# A nanobody against a CoA-binding protein from Thermoplasmata

The surface covered by this nanobody (VHH) is made of two helical stretches and the loops beside them, on a CoA-binding protein from Thermoplasmata. The binding effects and structures described here are all computed, and none has been measured.

Target sequence: MRIMLIKNEDKILKIAKNAKNVAVVGISENKERASYQISQQIKDRYNLFMVNPRYYGKEILGKKVYASLKDIEEKIDIVNVFRNPKFIEEILREAVEINAKVVWLQPGSENMELIEKYKDKIDIIYNSCLGVVSKMIK

Starting nanobody: QVQLQESGGGLVQPGGSLRLSCAASGSTLFIFRMGWYRQAPGKQRELVAAINILDNINYADSVKGRFTISRDNAKNTVYLQMNSLKPEDTAVYYCTALTFFGDPNYWGQGTQVTVSS

Co-folded model of the target and the binder:
Amino acid sequence: MRIMLIKNEDKILKIAKNAKNVAVVGISENKERASYQISQQIKDRYNLFMVNPRYYGKEILGKKVYASLKDIEEKIDIVNVFRNPKFIEEILREAVEINAKVVWLQPGSENMELIEKYKDKIDIIYNSCLGVVSKMIK
Amino acid sequence: QVQLQESGGGLVQPGGSLRLSCAASGSTLFIFRMGWYRQAPGKQRELVAAINILDNINYADSVKGRFTISRDNAKNTVYLQMNSLKPEDTAVYYCTALTFFGDPNYWGQGTQVTVSS
Repeated sequence: MRIMLIKNEDKILKIAKNAKNVAVVGISENKERASYQISQQIKDRYNLFMVNPRYYGKEILGKKVYASLKDIEEKIDIVNVFRNPKFIEEILREAVEINAKVVWLQPGSENMELIEKYKDKIDIIYNSCLGVVSKMIK
Repeated sequence: QVQLQESGGGLVQPGGSLRLSCAASGSTLFIFRMGWYRQAPGKQRELVAAINILDNINYADSVKGRFTISRDNAKNTVYLQMNSLKPEDTAVYYCTALTFFGDPNYWGQGTQVTVSS
């Protein structure tokens, strides 16, 4: 029913610990970008699914890049988002449509209006970094 | 909007030490990585040291073992401890910041470091 906004540190850690399949929305081929560096950090813990229509058909960190979340056949536990807040509504809509377990808005991607609009439809994490949290697992 | 303020530059003898500080203000929640570039007269800017929020650190080969980068999360500040300074370390040192969604790096105004007898 509803842990629509996940702020509890123990719950956030449990989500990161139990996840297997992570979609990386906004992945870049630029090795200086946070999306690349965080994905490189976590690639041995999670099965990563790269999503960015700009890079569709390319390979990043050894993974083919999808144009859309909806093209991924596997069940997604975490939708890990690196996007300007103005462009996250389609990602939220797609995450709900594929029944992803949680949307994780990396710092700077949060949009409070959209979080409020979608909090009853899907669990959302914001103001937290999956890369940092995943280092705390053990 | 991120603003970066460097401090700690100056004139120092070879073998001496300096500590640079860079304080970030504004939209600091968006910062993924902070660091230092330097530019010597007639040369291109080069990376000196950087640290991201995962505590991954990169050093230029020319400064490894002599320089140490660190951060204070509560103050949104990074430090560059520069030991065993050499004349070739003479440069303007620029603080930089990179955001999570990869917009352009933010740059400070620069601070001069001069290593001379």

The target's helices contribute Ala34, Gln37, Ile38, Gln41, Gly131, Val132 and Lys135. Its loops add Glu32, Arg33, Phe82 to Asn84, Gln106 to Ser109, and Cys129. Numbering runs sequentially along each chain and follows no antibody scheme. Each mutant is compared with its parent, the best design up to that point.

## The helical face and its edges

With tyrosine in place of the binder's Phe32 and tryptophan in place of its Phe100, predicted affinity stands far below the parent's. In the parent, Phe32 of CDR1 lies against the target's Ala34, Gln37 and Ile38, while Phe100 of CDR3 meets Ala34, Ile38, Pro107 and Cys129. The mutant has no reliable pose. Enlarging two rings that share one patch may crowd it, but neither swap can be blamed alone.

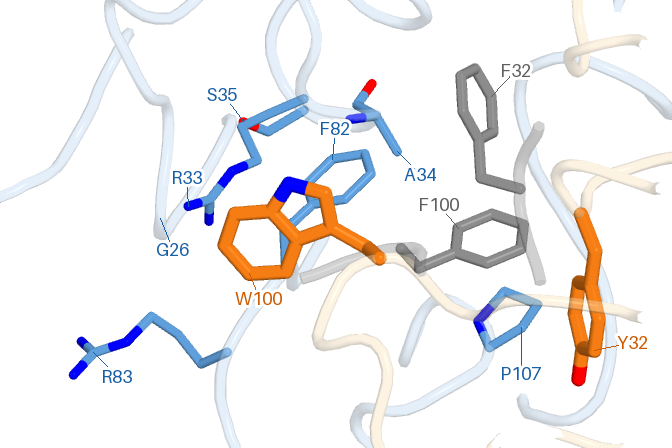
Tyrosine at binder position 32 and tryptophan at 100 near the target's Ala34, Phe82 and Pro107, with old side chains gray, new ones orange and target residues blue. In every panel, a dashed line is a polar contact in that particular model; only those that persist from model to model count as bonds in the text.

Applied to the parent, alanine in place of Asp55 with phenylalanine in place of Leu98 strongly disfavors predicted binding. The binder's Asp55 only grazes the target's Lys135, and its Leu98 grazes Glu32 and Arg33. These light contacts hardly explain why the pose becomes uncertain, although losing a negative charge near lysine or adding a bulky ring could each matter.

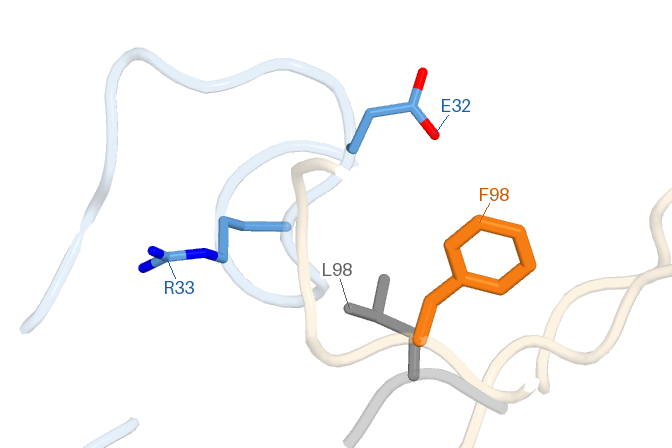
Phenylalanine at binder position 98, laid onto the parent's pose near the target's Glu32 and Arg33.

Tryptophan in place of the binder's Phe32 makes predicted binding essentially no different. The indole keeps the contacts with the target's Ala34, Gln37 and Ile38 and adds a hydrogen bond to Gln37. Meanwhile the binder's Leu54 loses touch with Ile38, and its Asn56 loses a hydrogen bond to Gln41, so gains and losses may cancel. The parent keeps phenylalanine.

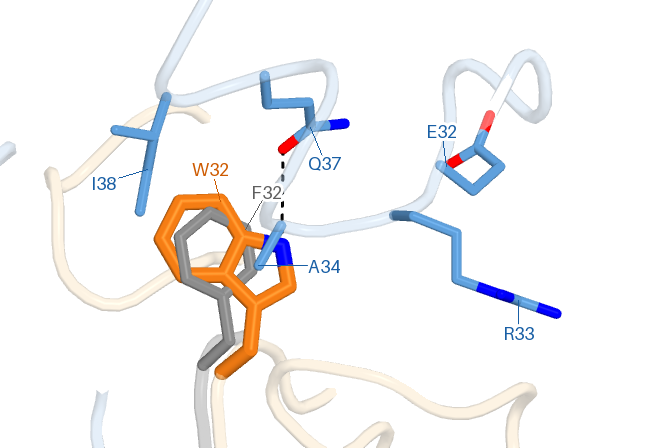
Tryptophan at binder position 32 with the target's Ala34, Gln37 and Ile38.

Predicted affinity with tyrosine in place of the binder's Leu54 falls far below the parent's. This CDR2 leucine nestles among the target's Ile38, Gln41, Gly131, Val132 and Lys135, and its backbone hydrogen-bonds to Lys135. With tyrosine, no dependable pose emerges. The niche probably suits a compact, branched hydrocarbon better than a long ring with a polar tip.

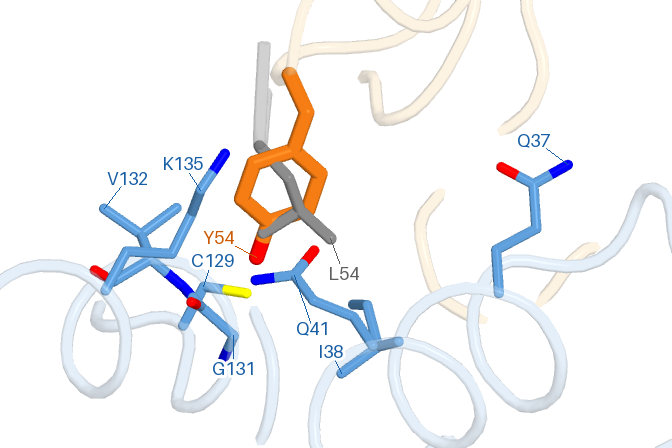
Tyrosine at binder position 54 among the target's Ile38, Gln41, Val132 and Lys135.

## The loops around the target's Pro107

Serine in place of the binder's Leu29 favors predicted binding, and this mutant becomes the parent. Either residue merely brushes the target's Pro107, and the hydrogen bond from the binder's Asn56 to Gln41 disappears, so the contacts do not explain the gain. A small polar residue may simply suit a CDR1 position that buries little against the target.

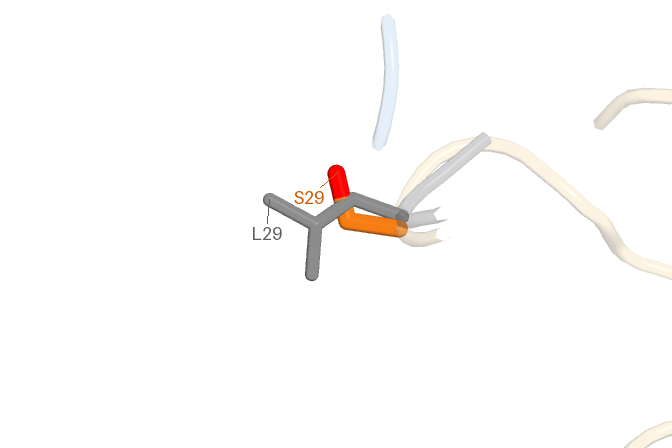
Serine in place of the binder's Leu29, with no target residue close enough to be drawn.

Lysine in place of Phe100, together with arginine in place of Gly102, makes predicted binding much weaker. In this parent, the binder's Phe100 touches the target's Ala34, Ile38, Phe82, Pro107 and Cys129, and the backbone of its Gly102 hydrogen-bonds to the target's Arg33. The mutant cannot be placed with confidence. Either new charge could be responsible, since one enters a nonpolar patch and the other approaches an arginine.

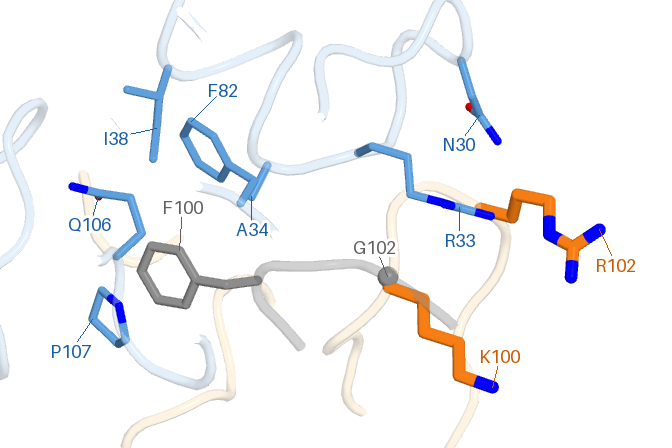
Lysine at binder position 100 and arginine at 102, laid onto the parent's pose near the target's Arg33, Ile38 and Pro107.

With glycine in place of Asn56 and tyrosine in place of Phe101, computed affinity stands about level with the parent's. Binder position 56 gives up a faint contact with the target's Gln41. The binder's Phe101 touched Gly108 and made a backbone hydrogen bond to the target's Arg33; tyrosine instead spreads across Phe82, Arg83, Asn84, Pro85 and Gly108. The binder's Asp103 also gains a salt bridge to that Arg33. The wider contact brings no net benefit, and neither swap is kept.

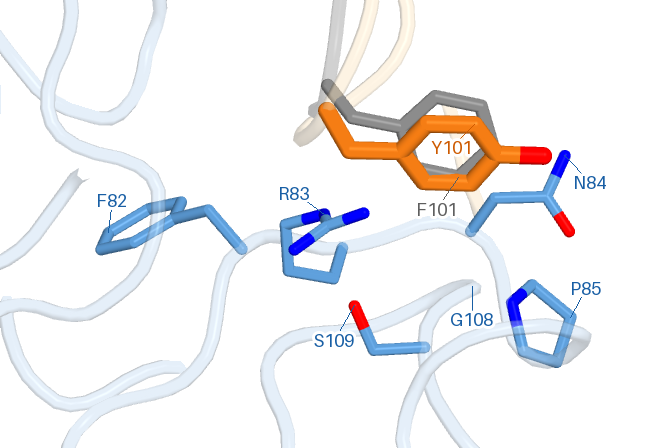
Tyrosine at binder position 101 beside the target's Phe82, Arg83, Asn84 and Gly108.

Applied to the parent, isoleucine in place of Phe32 with methionine in place of Phe100 heavily disfavors modelled binding. Both binder rings over the target's Ala34 and Ile38 are gone, and no trustworthy pose remains. The replacements are still hydrophobic, which suggests that shape matters in at least one of these positions.

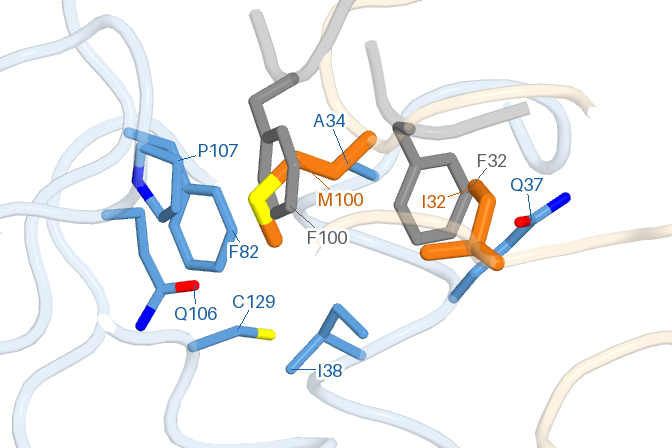
Isoleucine at binder position 32 and methionine at 100 near the target's Ala34, Ile38 and Pro107.

Valine in place of Phe30, with glycine in place of Thr99, makes predicted binding stronger, and both pass into the new parent. The binder's Phe30 rested on the target's Gly108, whereas valine only skims Pro107 and Gly108. Binder position 99 has no lasting target contact before or after. Less bulk in CDR1 or a more flexible CDR3 might help the loops settle, but the contacts cannot tell us.

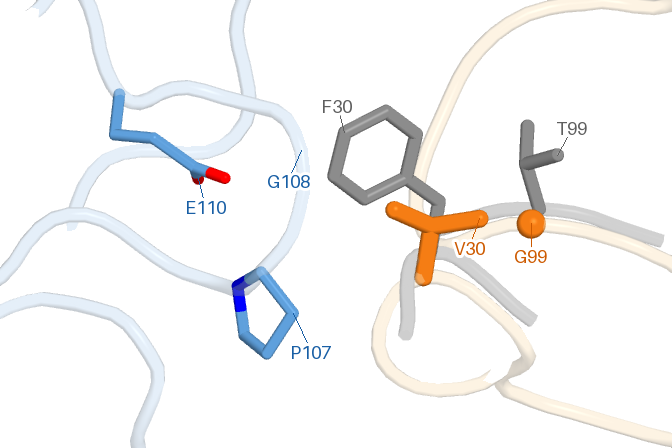
Valine at binder position 30 and glycine at 99, with the target's Pro107, Gly108 and Glu110.

## The charged rim and the nonpolar centre

After glycine in place of the binder's Arg33 and isoleucine in place of its Asp103, predicted affinity stands far below the parent's. The parent has reciprocal salt bridges: binder Arg33 to target Glu32, and binder Asp103 to target Arg33. The swaps remove both charges, and the pose is no longer well defined. These pairs plausibly orient the nanobody, though their separate worth is unknown.

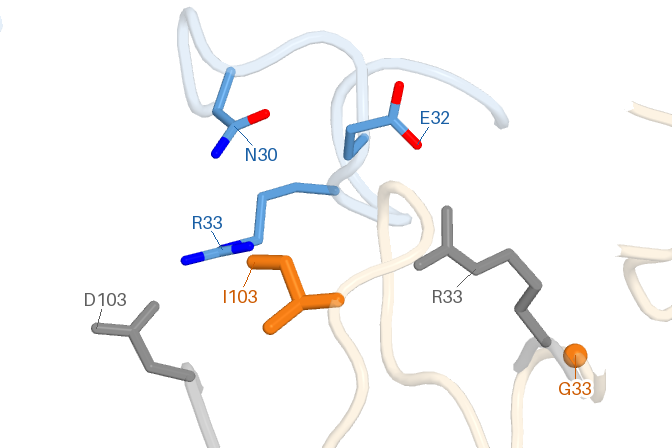
Glycine at binder position 33 and isoleucine at 103, laid onto the parent's pose near the target's Glu32 and Arg33.

Histidine in place of Leu54, combined with methionine in place of Phe100, sharply disfavors predicted binding. In the parent, the binder's leucine fits against the target's Ile38, Gln41, Gly131 and Val132, and its phenylalanine spans the patch from Ala34 to Pro107. The mutant finds no convincing pose. Histidine, like tyrosine earlier, brings a ring with polar atoms into the leucine's niche, but methionine may share the blame.

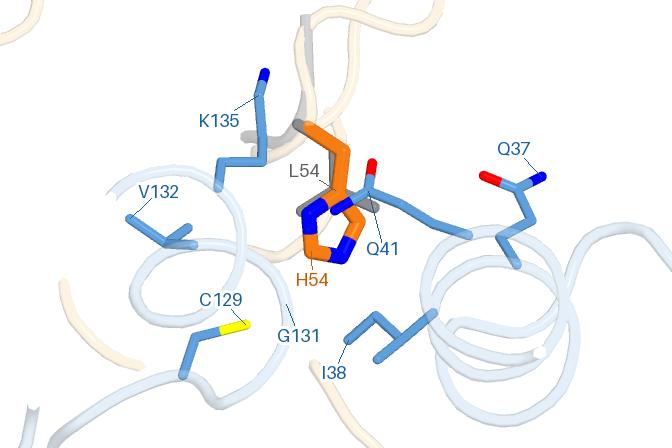
Histidine at binder position 54, laid onto the parent's pose among the target's Ile38, Gln41 and Val132.

Valine in place of Ile53 and valine in place of Phe101 together make predicted binding stronger, and both are carried forward. Binder position 53 keeps the target's Val132 but releases Cys129. Position 101 keeps Phe82, Arg83 and Gly108 but withdraws from Asn84, Pro85 and Ser109, and the binder's Phe100 leaves Phe82. The contacts shrink, so they offer no direct explanation; one or both smaller side chains may fit with less strain.

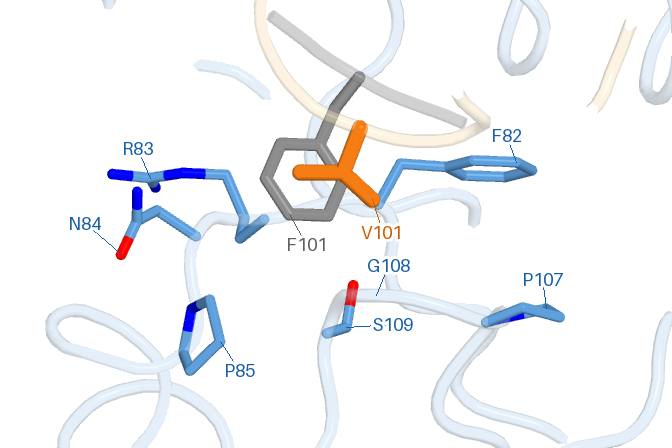
Valine at binder position 101 beside the target's Phe82, Arg83 and Gly108.

## The surfaces around the target's Ile38

Computed affinity with aspartate in place of the binder's Leu54 lies far below the parent's. Leucine's packing against the target's Ile38, Gln41, Gly131 and Val132 gives way to an uncertain pose. Although the target's Lys135 is close, the parent bonds to it here through the backbone. Burying a carboxylate among nonpolar groups probably costs more than the nearby positive charge repays.

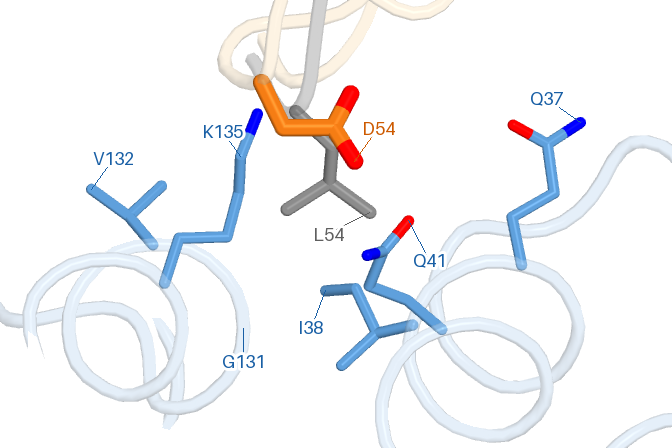
Aspartate at binder position 54, laid onto the parent's pose near the target's Ile38, Val132 and Lys135.

Applied to the parent, methionine in place of Phe100 with isoleucine in place of Val101 is roughly neutral for predicted binding, and is not retained. The binder's methionine keeps the target's Pro107 and Cys129, trading Ala34 and Ile38 for Phe82. Isoleucine touches Phe82, Arg83 and Gly108, just as valine does. Methionine is thus tolerated here, which casts suspicion on its earlier partners, isoleucine at 32 and histidine at 54, although those mutants had different parents.

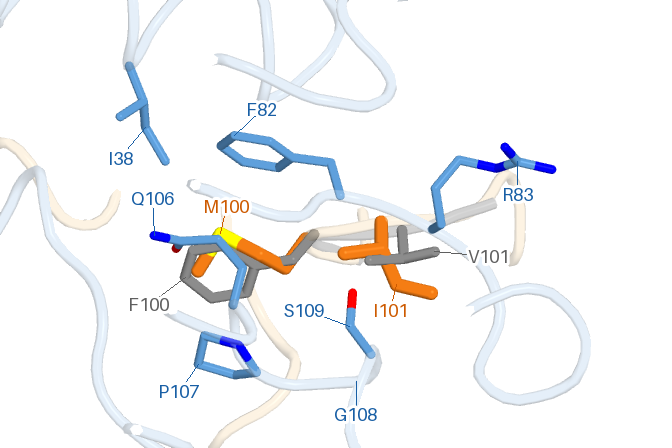
Methionine at binder position 100 and isoleucine at 101 with the target's Phe82, Arg83, Pro107 and Gly108.

Valine in place of Phe32, with serine in place of Asp55, makes predicted binding far weaker. The binder loses both its ring over the target's Ala34, Gln37 and Ile38 and the salt bridge that Asp55 now forms with Lys135. No secure pose results. Each loss echoes an earlier mutant, but neither is tested alone.

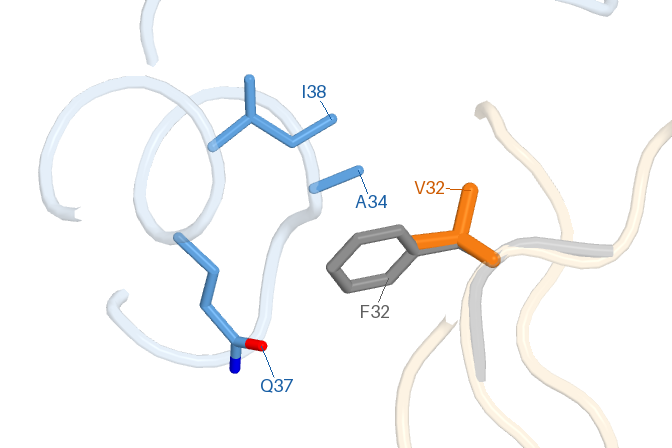
Valine at binder position 32, laid onto the parent's pose near the target's Ala34, Gln37 and Ile38.

## The whole interface

The best design carries Ser29, Val30, Val53, Gly99 and Val101. Its predicted binding is far better than the starting nanobody's, and its interface is modelled with confidence.

Final nanobody: QVQLQESGGGLVQPGGSLRLSCAASGSTSVIFRMGWYRQAPGKQRELVAAINVLDNINYADSVKGRFTISRDNAKNTVYLQMNSLKPEDTAVYYCTALGFVGDPNYWGQGTQVTVSS

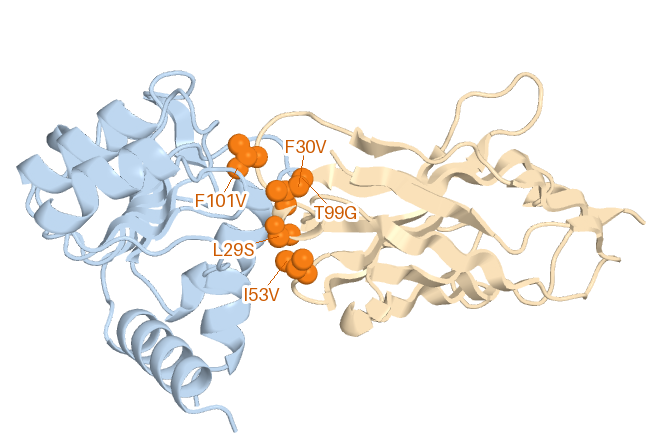
The final complex, with the target pale blue, the binder pale orange and side chains that differ from the start as orange spheres.

The predictions favor a nonpolar centre built on binder positions 32, 54 and 100. Position 32 appears to want phenylalanine or tryptophan over the target's Ala34, Gln37 and Ile38. Position 54 wants leucine between the helices, where tyrosine and aspartate are each costly alone. Position 100 suits phenylalanine, or in one setting methionine, against the target's Pro107 and Cys129.

Around that centre, the favored design pairs binder Arg33 with target Glu32, binder Asp103 with target Arg33, and binder Asp55 with target Lys135. The binder's Asn52 and Gly102 backbone add hydrogen bonds to the target's Gln37 and Arg33, respectively. Smaller residues are favored at binder positions 29, 30, 53, 99 and 101, though only the serine at 29 is tested alone. The predictions argue against charge in the nonpolar centre, removal of the rim's salt bridges, and bulk added merely to touch more of the target.